The surface that this nanobody covers on the competence protein TfoX, from Bacillota, is mostly helical. Alanines, a leucine and several aromatic rings form a nonpolar patch, bordered by acidic side chains and short loops. Nothing here was measured, as both the structures and the effects on binding are computed predictions.

The target sequence, which may be one domain of the protein: MGTPKNVAEELIAGVADVRIRAMMGEWLVYFREKMVGTIEDGHLYVTIVPAAEELLPNAVRQSPHAGAKPRLRVENVSDKAFLYALFAAMWEELPANRRKTLR

The starting nanobody: QVQLQESGGGLVQAGGSLRLSCAASGRTSSILLTGWFRQAPGKEREFVAAISSSGSYINYADSVKGRFTISRDNAKNTVYLQMNSLKPEDTAVYYCAARVYSERPGRWQYWGQGTQVTVSS

A model of the two together, with the target as the first chain:
């Protein structure tokens, strides 16, 4: 039922190149201007891409809320080096923002 | 620059054990993850295991779970792969690799030269 701002900020504290944006009581997570996932009900969910599956082979596949696409739930959010590595590995496999990809 | 040097490979009978070491040098503080990969003749390189610089993230390929253990000694900048209950299917060249902080995210940026593991039946 939502994620307080301080909980979301603490989750990504210490991870470089990350910013969050509020959306309906939850948070969108961006790494280097690409959306990598969401923080919903205090849990980090990342978009299912091959790089994420490689680094999180045992992660639960879960829709963060009714009607949402399934995502990988990240259990170890205290390991900031791992979070950075995860987002960095995903980055090349994620779509550019909704505007055009610059070449 | 990061350099990785594998050691500990060799010939062992099925059911035996080996411990591989991956010694890191250079800008080791930039390392986020250290991983082991392997490549058998005629096959693609495959992931084996990875550990984060803190040691709190550890991941194994399904084929090695319960038999292999990855660990680290930060004082020596060394990551280990303890391989128990070895099978002929584990025969491969084993490579150490590192993911580091980089302006160009994505791939495993540094690789060792590999160490041969041969498991005889």
């Amino acid at each position: 039922m939502g994620t307080p701002k301080n909980v979301a900020e603490e989750l990504i504290a210490g991870v470089a190149d990350v910013r969050i944006r509020a959306m309906m009581g939850e948070w969108l997570v961006y790494f280097r201007e690409k959306m990598v996932g969401t923080i919903e009900d205090g849990h980090l969910y990342v978009t299912i891409v091959p790089a994420a599956e490689e680094l999180l082979p045992n992660a639960v596949r879960q829709s963060p809320h009714a009607g949402a696409k399934p995502r990988l739930r990240v259990e170890n959010v205290s390991d900031k080096a791992f979070l950075y590595a995860l987002f960095a590995a995903m980055w090349e496999e994620l779509p550019a923002n909704r505007r055009k990809t610059l070449r | 620059q990061v350099q990785l040097q594998e050691s500990g490979g060799g010939l062992v009978q099925a059911g035996g054990s080996l411990r591989l070491s991956c010694a890191a040098s250079g800008r080791t503080s930039s390392i986020l993850l250290t991983g082991w990969f392997r490549q058998a003749p005629g096959k693609e390189r495959e992931f084996v295991a990875a550990i984060s610089s803190s040691g709190s993230y550890i991941n194994y390929a399904d084929s090695v779970k319960g038999r292999f253990t990855i660990s680290r000694d930060n004082a020596k900048n060394t990551v280990y792969l303890q391989m128990n209950s070895l099978k002929p299917e584990d025969t491969a060249v084993y490579y150490c690799a590192a993911r580091v902080y980089s302006e160009r995210p994505g791939r495993w940026q540094y690789w060792g030269q590999g160490t041969q593991v041969t498991v005889s039946s």

Residues are numbered sequentially along each chain, not by an antibody scheme. Every swap is in the binder, and each mutant is made from and compared with the reference, the best design so far.

The first mutant is p.Tyr57Lys, in CDR2. The tyrosine lies against target Leu55 and Phe82 and hydrogen-bonds to the Leu55 backbone, while its own backbone bonds to target Asp79. The predicted binding verdict is strongly unfavorable. No reliable pose emerges, perhaps because a flexible, charged chain cannot replace a ring on this nonpolar patch.

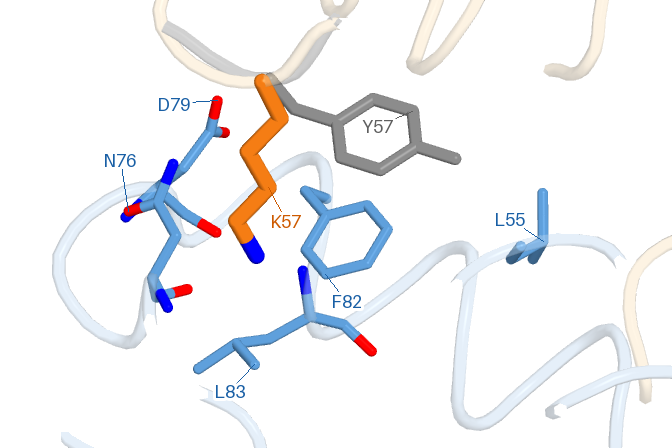
The p.Tyr57Lys swap overlaid on the reference pose near target Leu55, Asp79 and Phe82, with the old side chain gray, the new one orange and target residues blue. The close-ups each come from a single predicted structure, whose polar contacts are dashed; the text counts only contacts that most of the models share.

Also in CDR2, p.Asn59Asp alters an amide that hydrogen-bonds to the backbone of target Glu54 and rests on target Pro57. The predicted outcome is a large loss of binding. The binder cannot be placed with confidence. Aspartate probably suffers from having no hydrogen to donate and from bringing negative charge near Glu54.

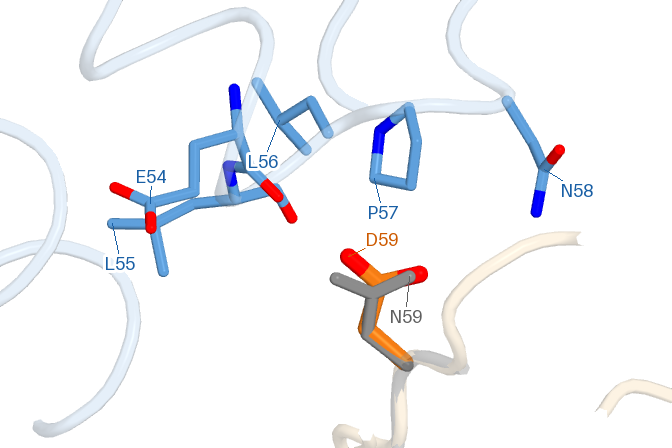
The p.Asn59Asp swap overlaid on the reference pose near target Glu54 and Pro57.

One mutant pairs p.Leu33Ile in CDR1 with p.Ser102Gly in CDR3. The leucine touches target Leu55, Phe82 and Ala85, and the serine's backbone bonds to target Arg32. Together the swaps render the modelled binder far less sticky. Isoleucine misses Leu55, and glycine loses the Arg32 bond and only grazes target Tyr84. Binder Tyr57 also loses its bond to Asp79, and binder Pro105 its contact with Arg32. Altered branching or a looser loop could be responsible.

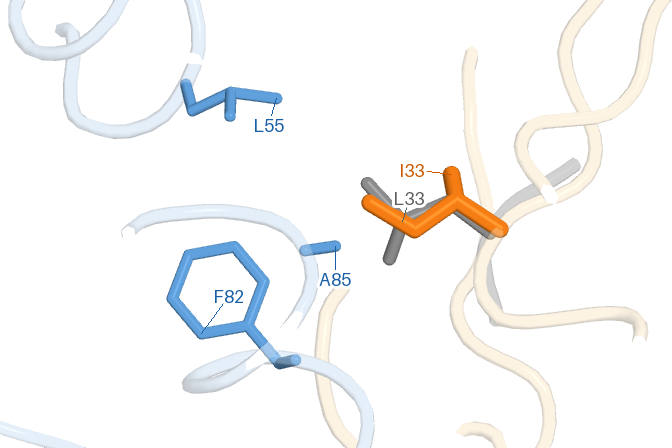
The p.Leu33Ile swap with target Leu55, Phe82 and Ala85.

In CDR1, p.Leu32Met replaces a leucine seated on target Ala81, Tyr84 and Ala85. In terms of predicted binding, this is a long step backward from the reference. The pose becomes uncertain. Methionine is also nonpolar, so this shallow site may need leucine's compact, branched shape.

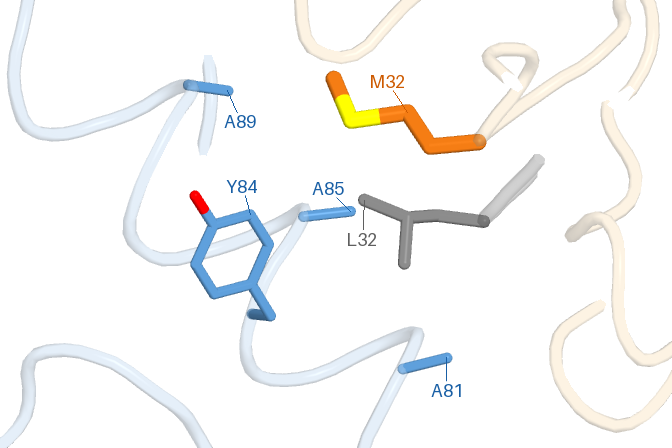
The p.Leu32Met swap with target Ala81, Tyr84 and Ala85.

Two CDR2 swaps come together in p.Ser56Leu and p.Asn59His. The serine hydrogen-bonds to target Asp79 and, through its backbone, to target Asn76, while the asparagine holds the target's Glu54 backbone. The computed verdict is heavily unfavorable. No dependable pose is found. Both replacements are bulkier and may crowd the interface, but their effects cannot be separated.

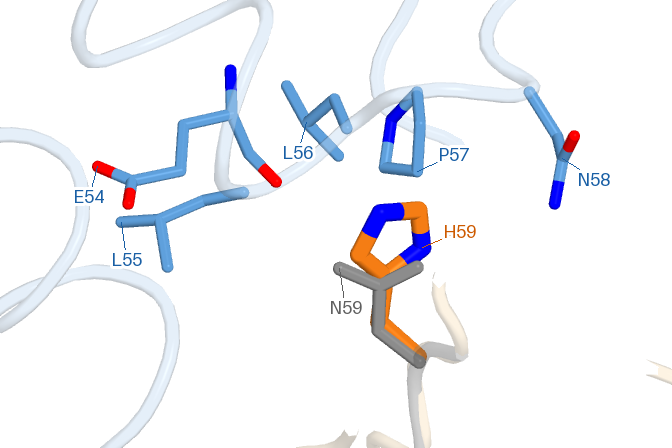
The p.Asn59His swap overlaid on the reference pose near target Glu54 and Pro57.

Another pair, p.Leu33Val and p.Ser52Thr, changes the leucine on target Leu55, Phe82 and Ala85 and a CDR2 serine bonded to target Asp79. The expected outcome is a steep loss of binding. The model settles on no clear pose. Valine may fall short of the patch, or threonine's extra methyl may disturb the hydrogen bond.

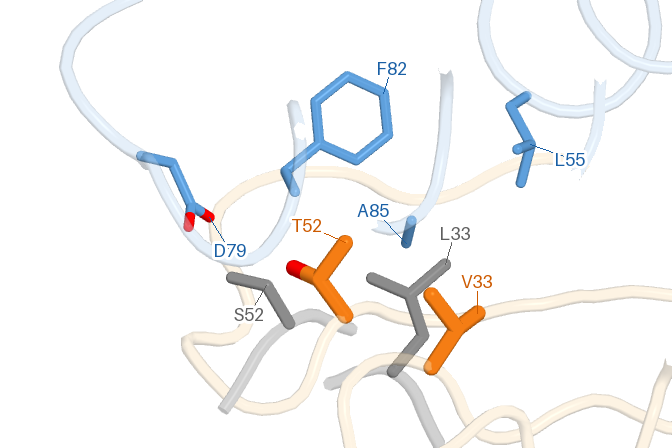
The p.Leu33Val and p.Ser52Thr swaps with target Leu55, Asp79, Phe82 and Ala85.

In CDR3, p.Glu103Asn accompanies p.Pro105Leu. The glutamate's backbone bonds to target Arg32, and the proline nestles against target Arg32, Ala88 and Trp91. These swaps are predicted to make the binder much less sticky. Its placement is unresolved. Losing proline could relax the turn, and losing an acid could weaken attraction to Arg32, though neither is tested alone.

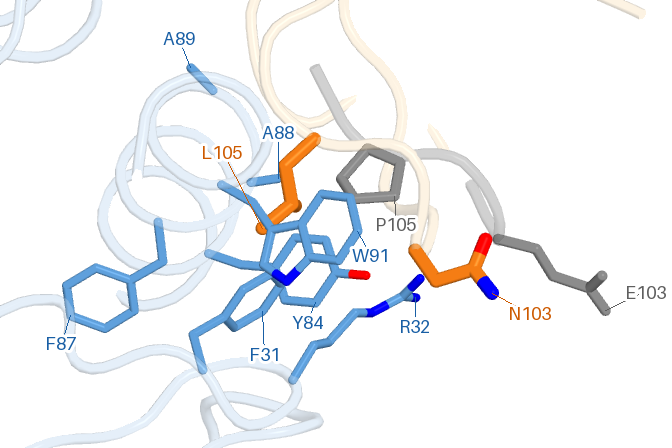
The p.Glu103Asn and p.Pro105Leu swaps overlaid on the reference pose near target Arg32, Ala88 and Trp91.

The swap p.Tyr101Ser, also in CDR3, concerns a ring that leans on target Tyr84. For modelled binding, it falls far behind the reference. No trustworthy pose results, and serine is probably too short to cover Tyr84.

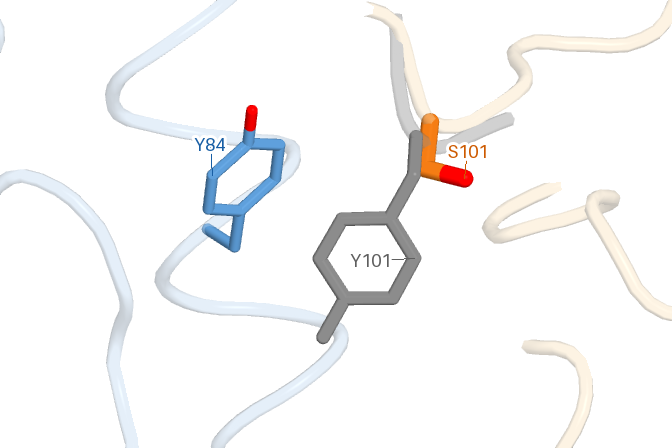
The p.Tyr101Ser swap with target Tyr84.

With p.Asn59Tyr, a ring replaces the amide that meets the target's Glu54 backbone and Pro57. The predicted verdict is strongly unfavorable. Tyrosine rests against target Leu55 and Pro57, but the Glu54 bond is gone. The added nonpolar contact apparently does not repay a well-placed hydrogen bond.

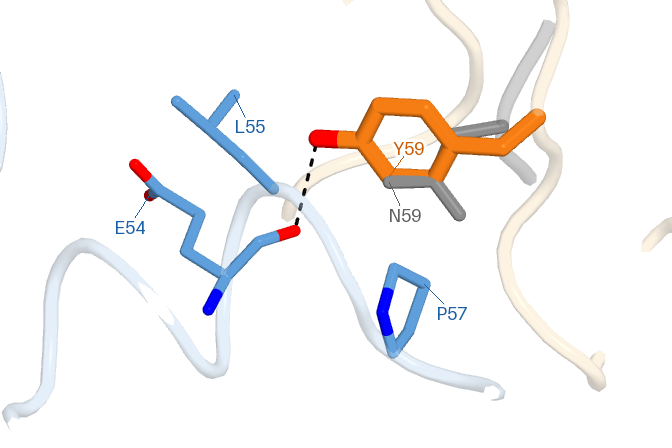
The p.Asn59Tyr swap with target Glu54, Leu55 and Pro57.

The mutant p.Ser56Pro changes the CDR2 serine bonded to target Asn76 and Asp79. The predicted outcome is a gain in binding, and this becomes the reference. Proline sits against Asp79 and makes neither bond, and binder Ser54 loses its bond to Asp79 too. The contacts do not explain the gain, though proline may stiffen the loop in a suitable shape.

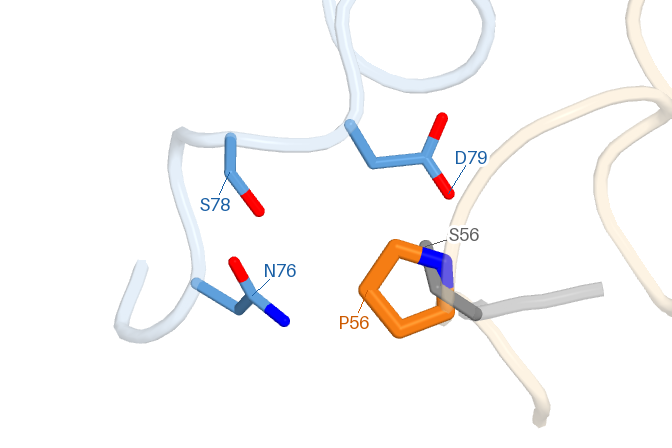
The p.Ser56Pro swap with target Asn76, Ser78 and Asp79.

On this background, p.Leu32Lys replaces the leucine lying on target Ala81, Tyr84 and Ala85. It renders the binder far less sticky in the prediction. There is no credible pose. Like methionine, lysine lacks leucine's branching, and its charge probably suits this nonpolar site poorly.

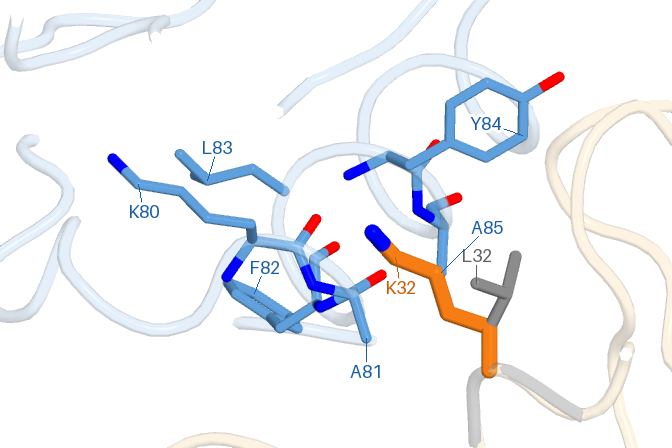
The p.Leu32Lys swap overlaid on the reference pose near target Ala81, Tyr84 and Ala85.

In p.Ser52Leu, the residue exchanged is the serine that hydrogen-bonds to target Asp79. In terms of computed binding, this is a major step backward. The complex is not confidently modelled. Leucine offers no hydroxyl to the carboxylate and may be too large for the space.

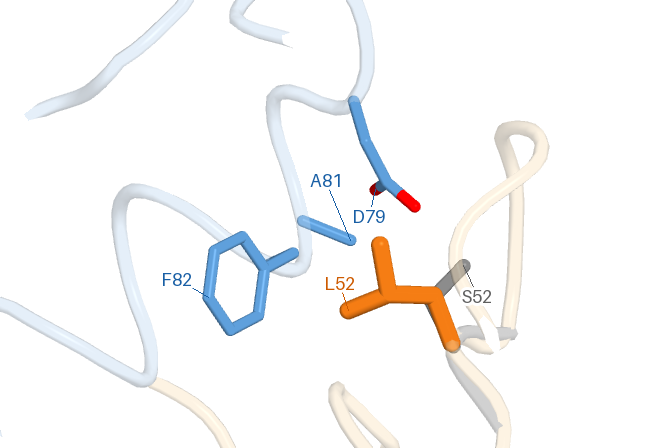
The p.Ser52Leu swap overlaid on the reference pose near target Asp79, Ala81 and Phe82.

A CDR3 mutant combines p.Tyr101Lys and p.Arg107Lys. In the current reference the tyrosine touches target Ala16 and Tyr84, while the arginine has no lasting target contact. The predicted verdict is favorable, and both swaps are carried forward. Binder Lys101 keeps only the Tyr84 contact, and Lys107 still has no stable partner. Lysine's long hydrocarbon stem may cover Tyr84 as serine could not, but the contacts do not account for the gain, and neither swap can be credited alone.

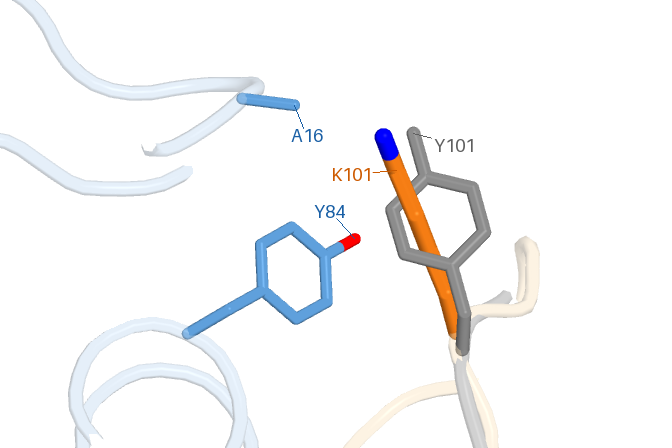
The p.Tyr101Lys swap with target Ala16 and Tyr84.

The swap p.Arg99Ile replaces a CDR3 arginine that now only brushes target Ala85 and Ala89. The computed outcome is a gain in binding, making this the new reference. Isoleucine settles on Ala85. Elsewhere, binder Arg104 forms a salt bridge with target Glu92, binder Lys107 reaches Ala89, and framework Lys65 regains a hydrogen bond to target Asn58. A smaller, uncharged side chain probably suits the alanine surface and lets the loop sit closer.

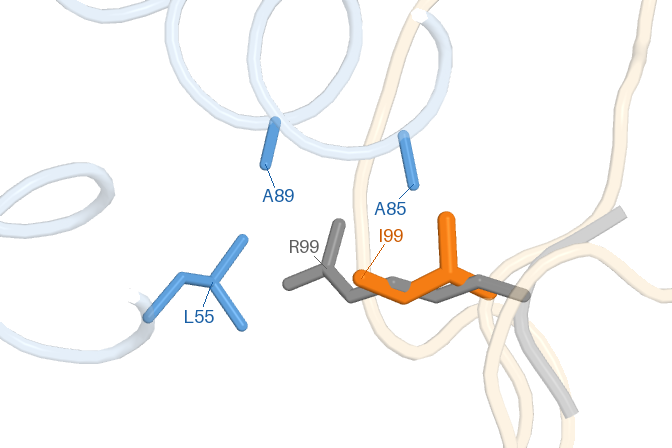
The p.Arg99Ile swap with target Leu55, Ala85 and Ala89.

At the same position, p.Ile99Leu exchanges the isoleucine on target Ala85 for its isomer. The modelled binder is about as sticky as before, and the reference keeps isoleucine. Leucine makes the same contact, suggesting that nonpolar character matters more here than exact branching.

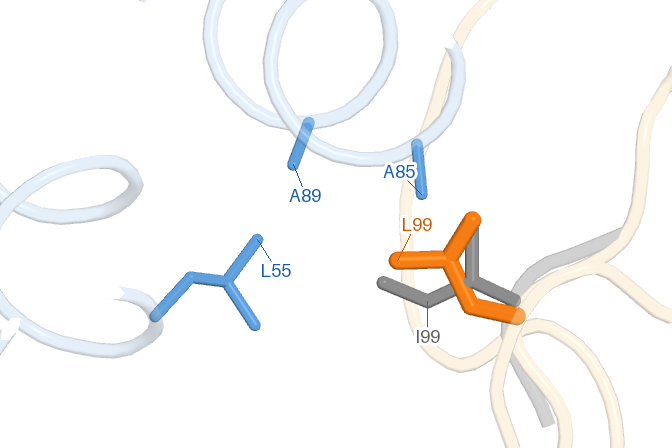
The p.Ile99Leu swap with target Leu55, Ala85 and Ala89.

With p.Asn59Phe, the change is again to the asparagine bonded to the target's Glu54 backbone beside Pro57. For predicted binding, it is a long step back from the reference. The pose is indeterminate. Phenylalanine cannot make the bond, and the substitutions tried here together suggest a need for a small, neutral hydrogen-bond donor.

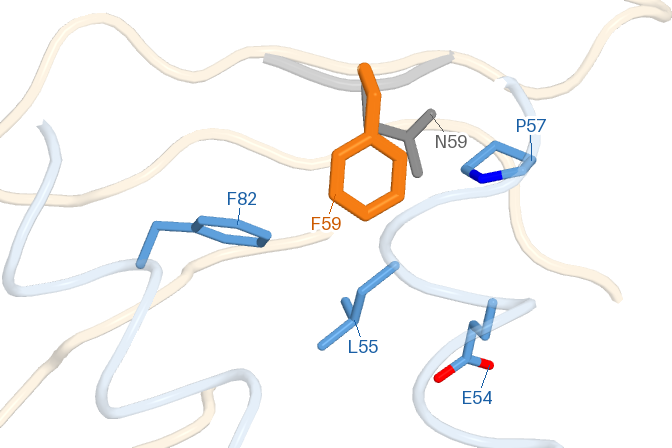
The p.Asn59Phe swap overlaid on the reference pose near target Glu54, Leu55 and Pro57.

Another mutant joins p.Tyr57Thr with p.Ser102Tyr. The tyrosine bonds to the target's Leu55 backbone and to Asp79 and touches Phe82, while the serine's backbone bonds to target Arg32. The computed verdict is markedly unfavorable. Threonine retains the Phe82 contact and the backbone bond to Asp79, and adds bonds to target Asn76 and Asp79, but loses Leu55. Binder Tyr102 merely skims target Arg32 and Tyr84, and the salt bridge from binder Arg104 to target Glu92 disappears. The new bonds seem not to offset these losses, which may stem from either swap.

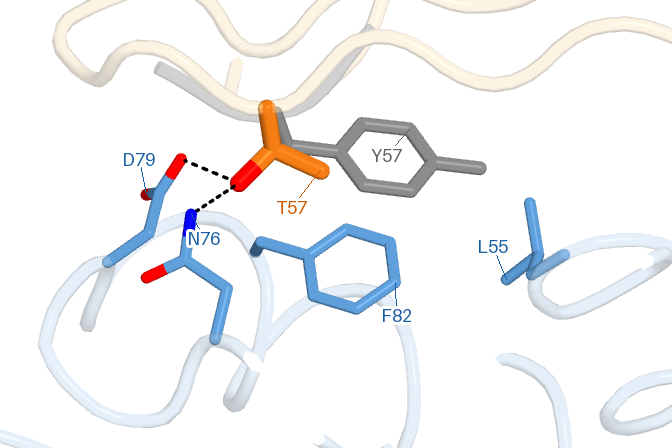
The p.Tyr57Thr swap with target Leu55, Asn76, Asp79 and Phe82.

The swap p.Leu33Phe changes the CDR1 leucine lodged among target Leu55, Phe82 and Ala85. The predicted outcome is a large loss of binding. No convincing pose is obtained, and the ring is probably too bulky for a space that leucine already fills.

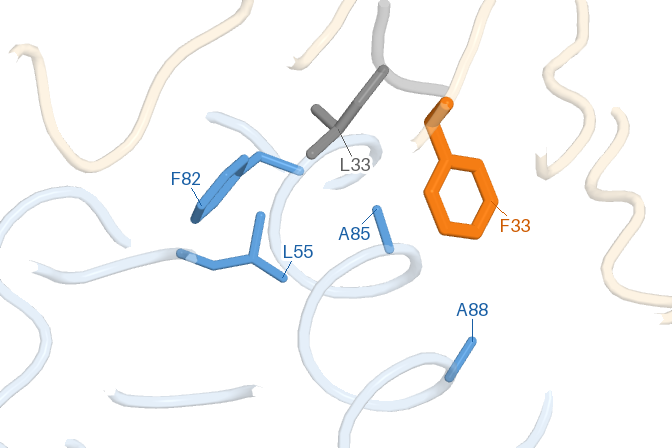
The p.Leu33Phe swap with target Leu55, Phe82 and Ala85.

The best design overall carries p.Ser56Pro, p.Arg99Ile, p.Tyr101Lys and p.Arg107Lys. It has a confidently modelled interface and is predicted to bind far better than the starting nanobody.

Its sequence: QVQLQESGGGLVQAGGSLRLSCAASGRTSSILLTGWFRQAPGKEREFVAAISSSGPYINYADSVKGRFTISRDNAKNTVYLQMNSLKPEDTAVYYCAAIVKSERPGKWQYWGQGTQVTVSS

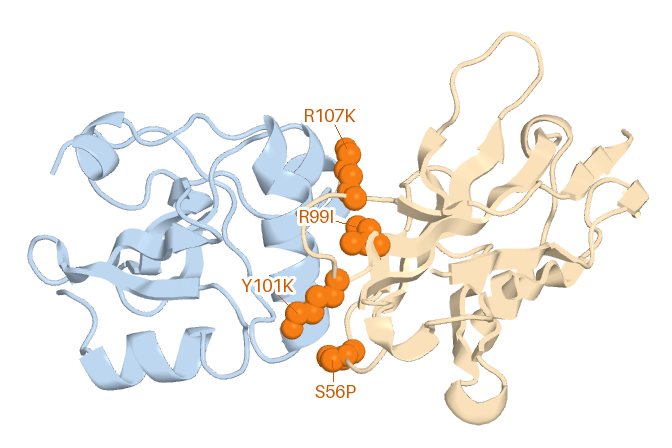
The whole final complex, with the target pale blue, the binder pale orange and the side chains that differ from the start as orange spheres.

On the target's nonpolar patch of Leu55, Ala81, Phe82, Tyr84 and Ala85, the predictions favor closely fitted side chains: leucine at binder positions 32 and 33, tyrosine at 57, isoleucine or leucine at 99, and a long side chain such as lysine at 101. At the rim they favor binder Ser52 bonded to target Asp79, Pro56 beside it, and Asn59 bonded to the target's Glu54 backbone.

The favored CDR3 keeps backbone bonds from Ser102 and Glu103 to target Arg32 and from Gly106 to target Ala88, with Pro105 against target Phe31, Arg32, Ala88 and Trp91. Its basic residues meet the target's acids, Arg104 pairing with Glu92 and Lys107 with Glu54 and Glu93, although these contacts are not tested individually.

The predictions argue against lysine at binder position 32 or 57, a bulky side chain at 33 or 52, an acid or a ring at 59, and serine at 101. Even a conservative swap such as methionine at 32 can be costly, and new hydrogen bonds or packing do not by themselves make a better predicted binder.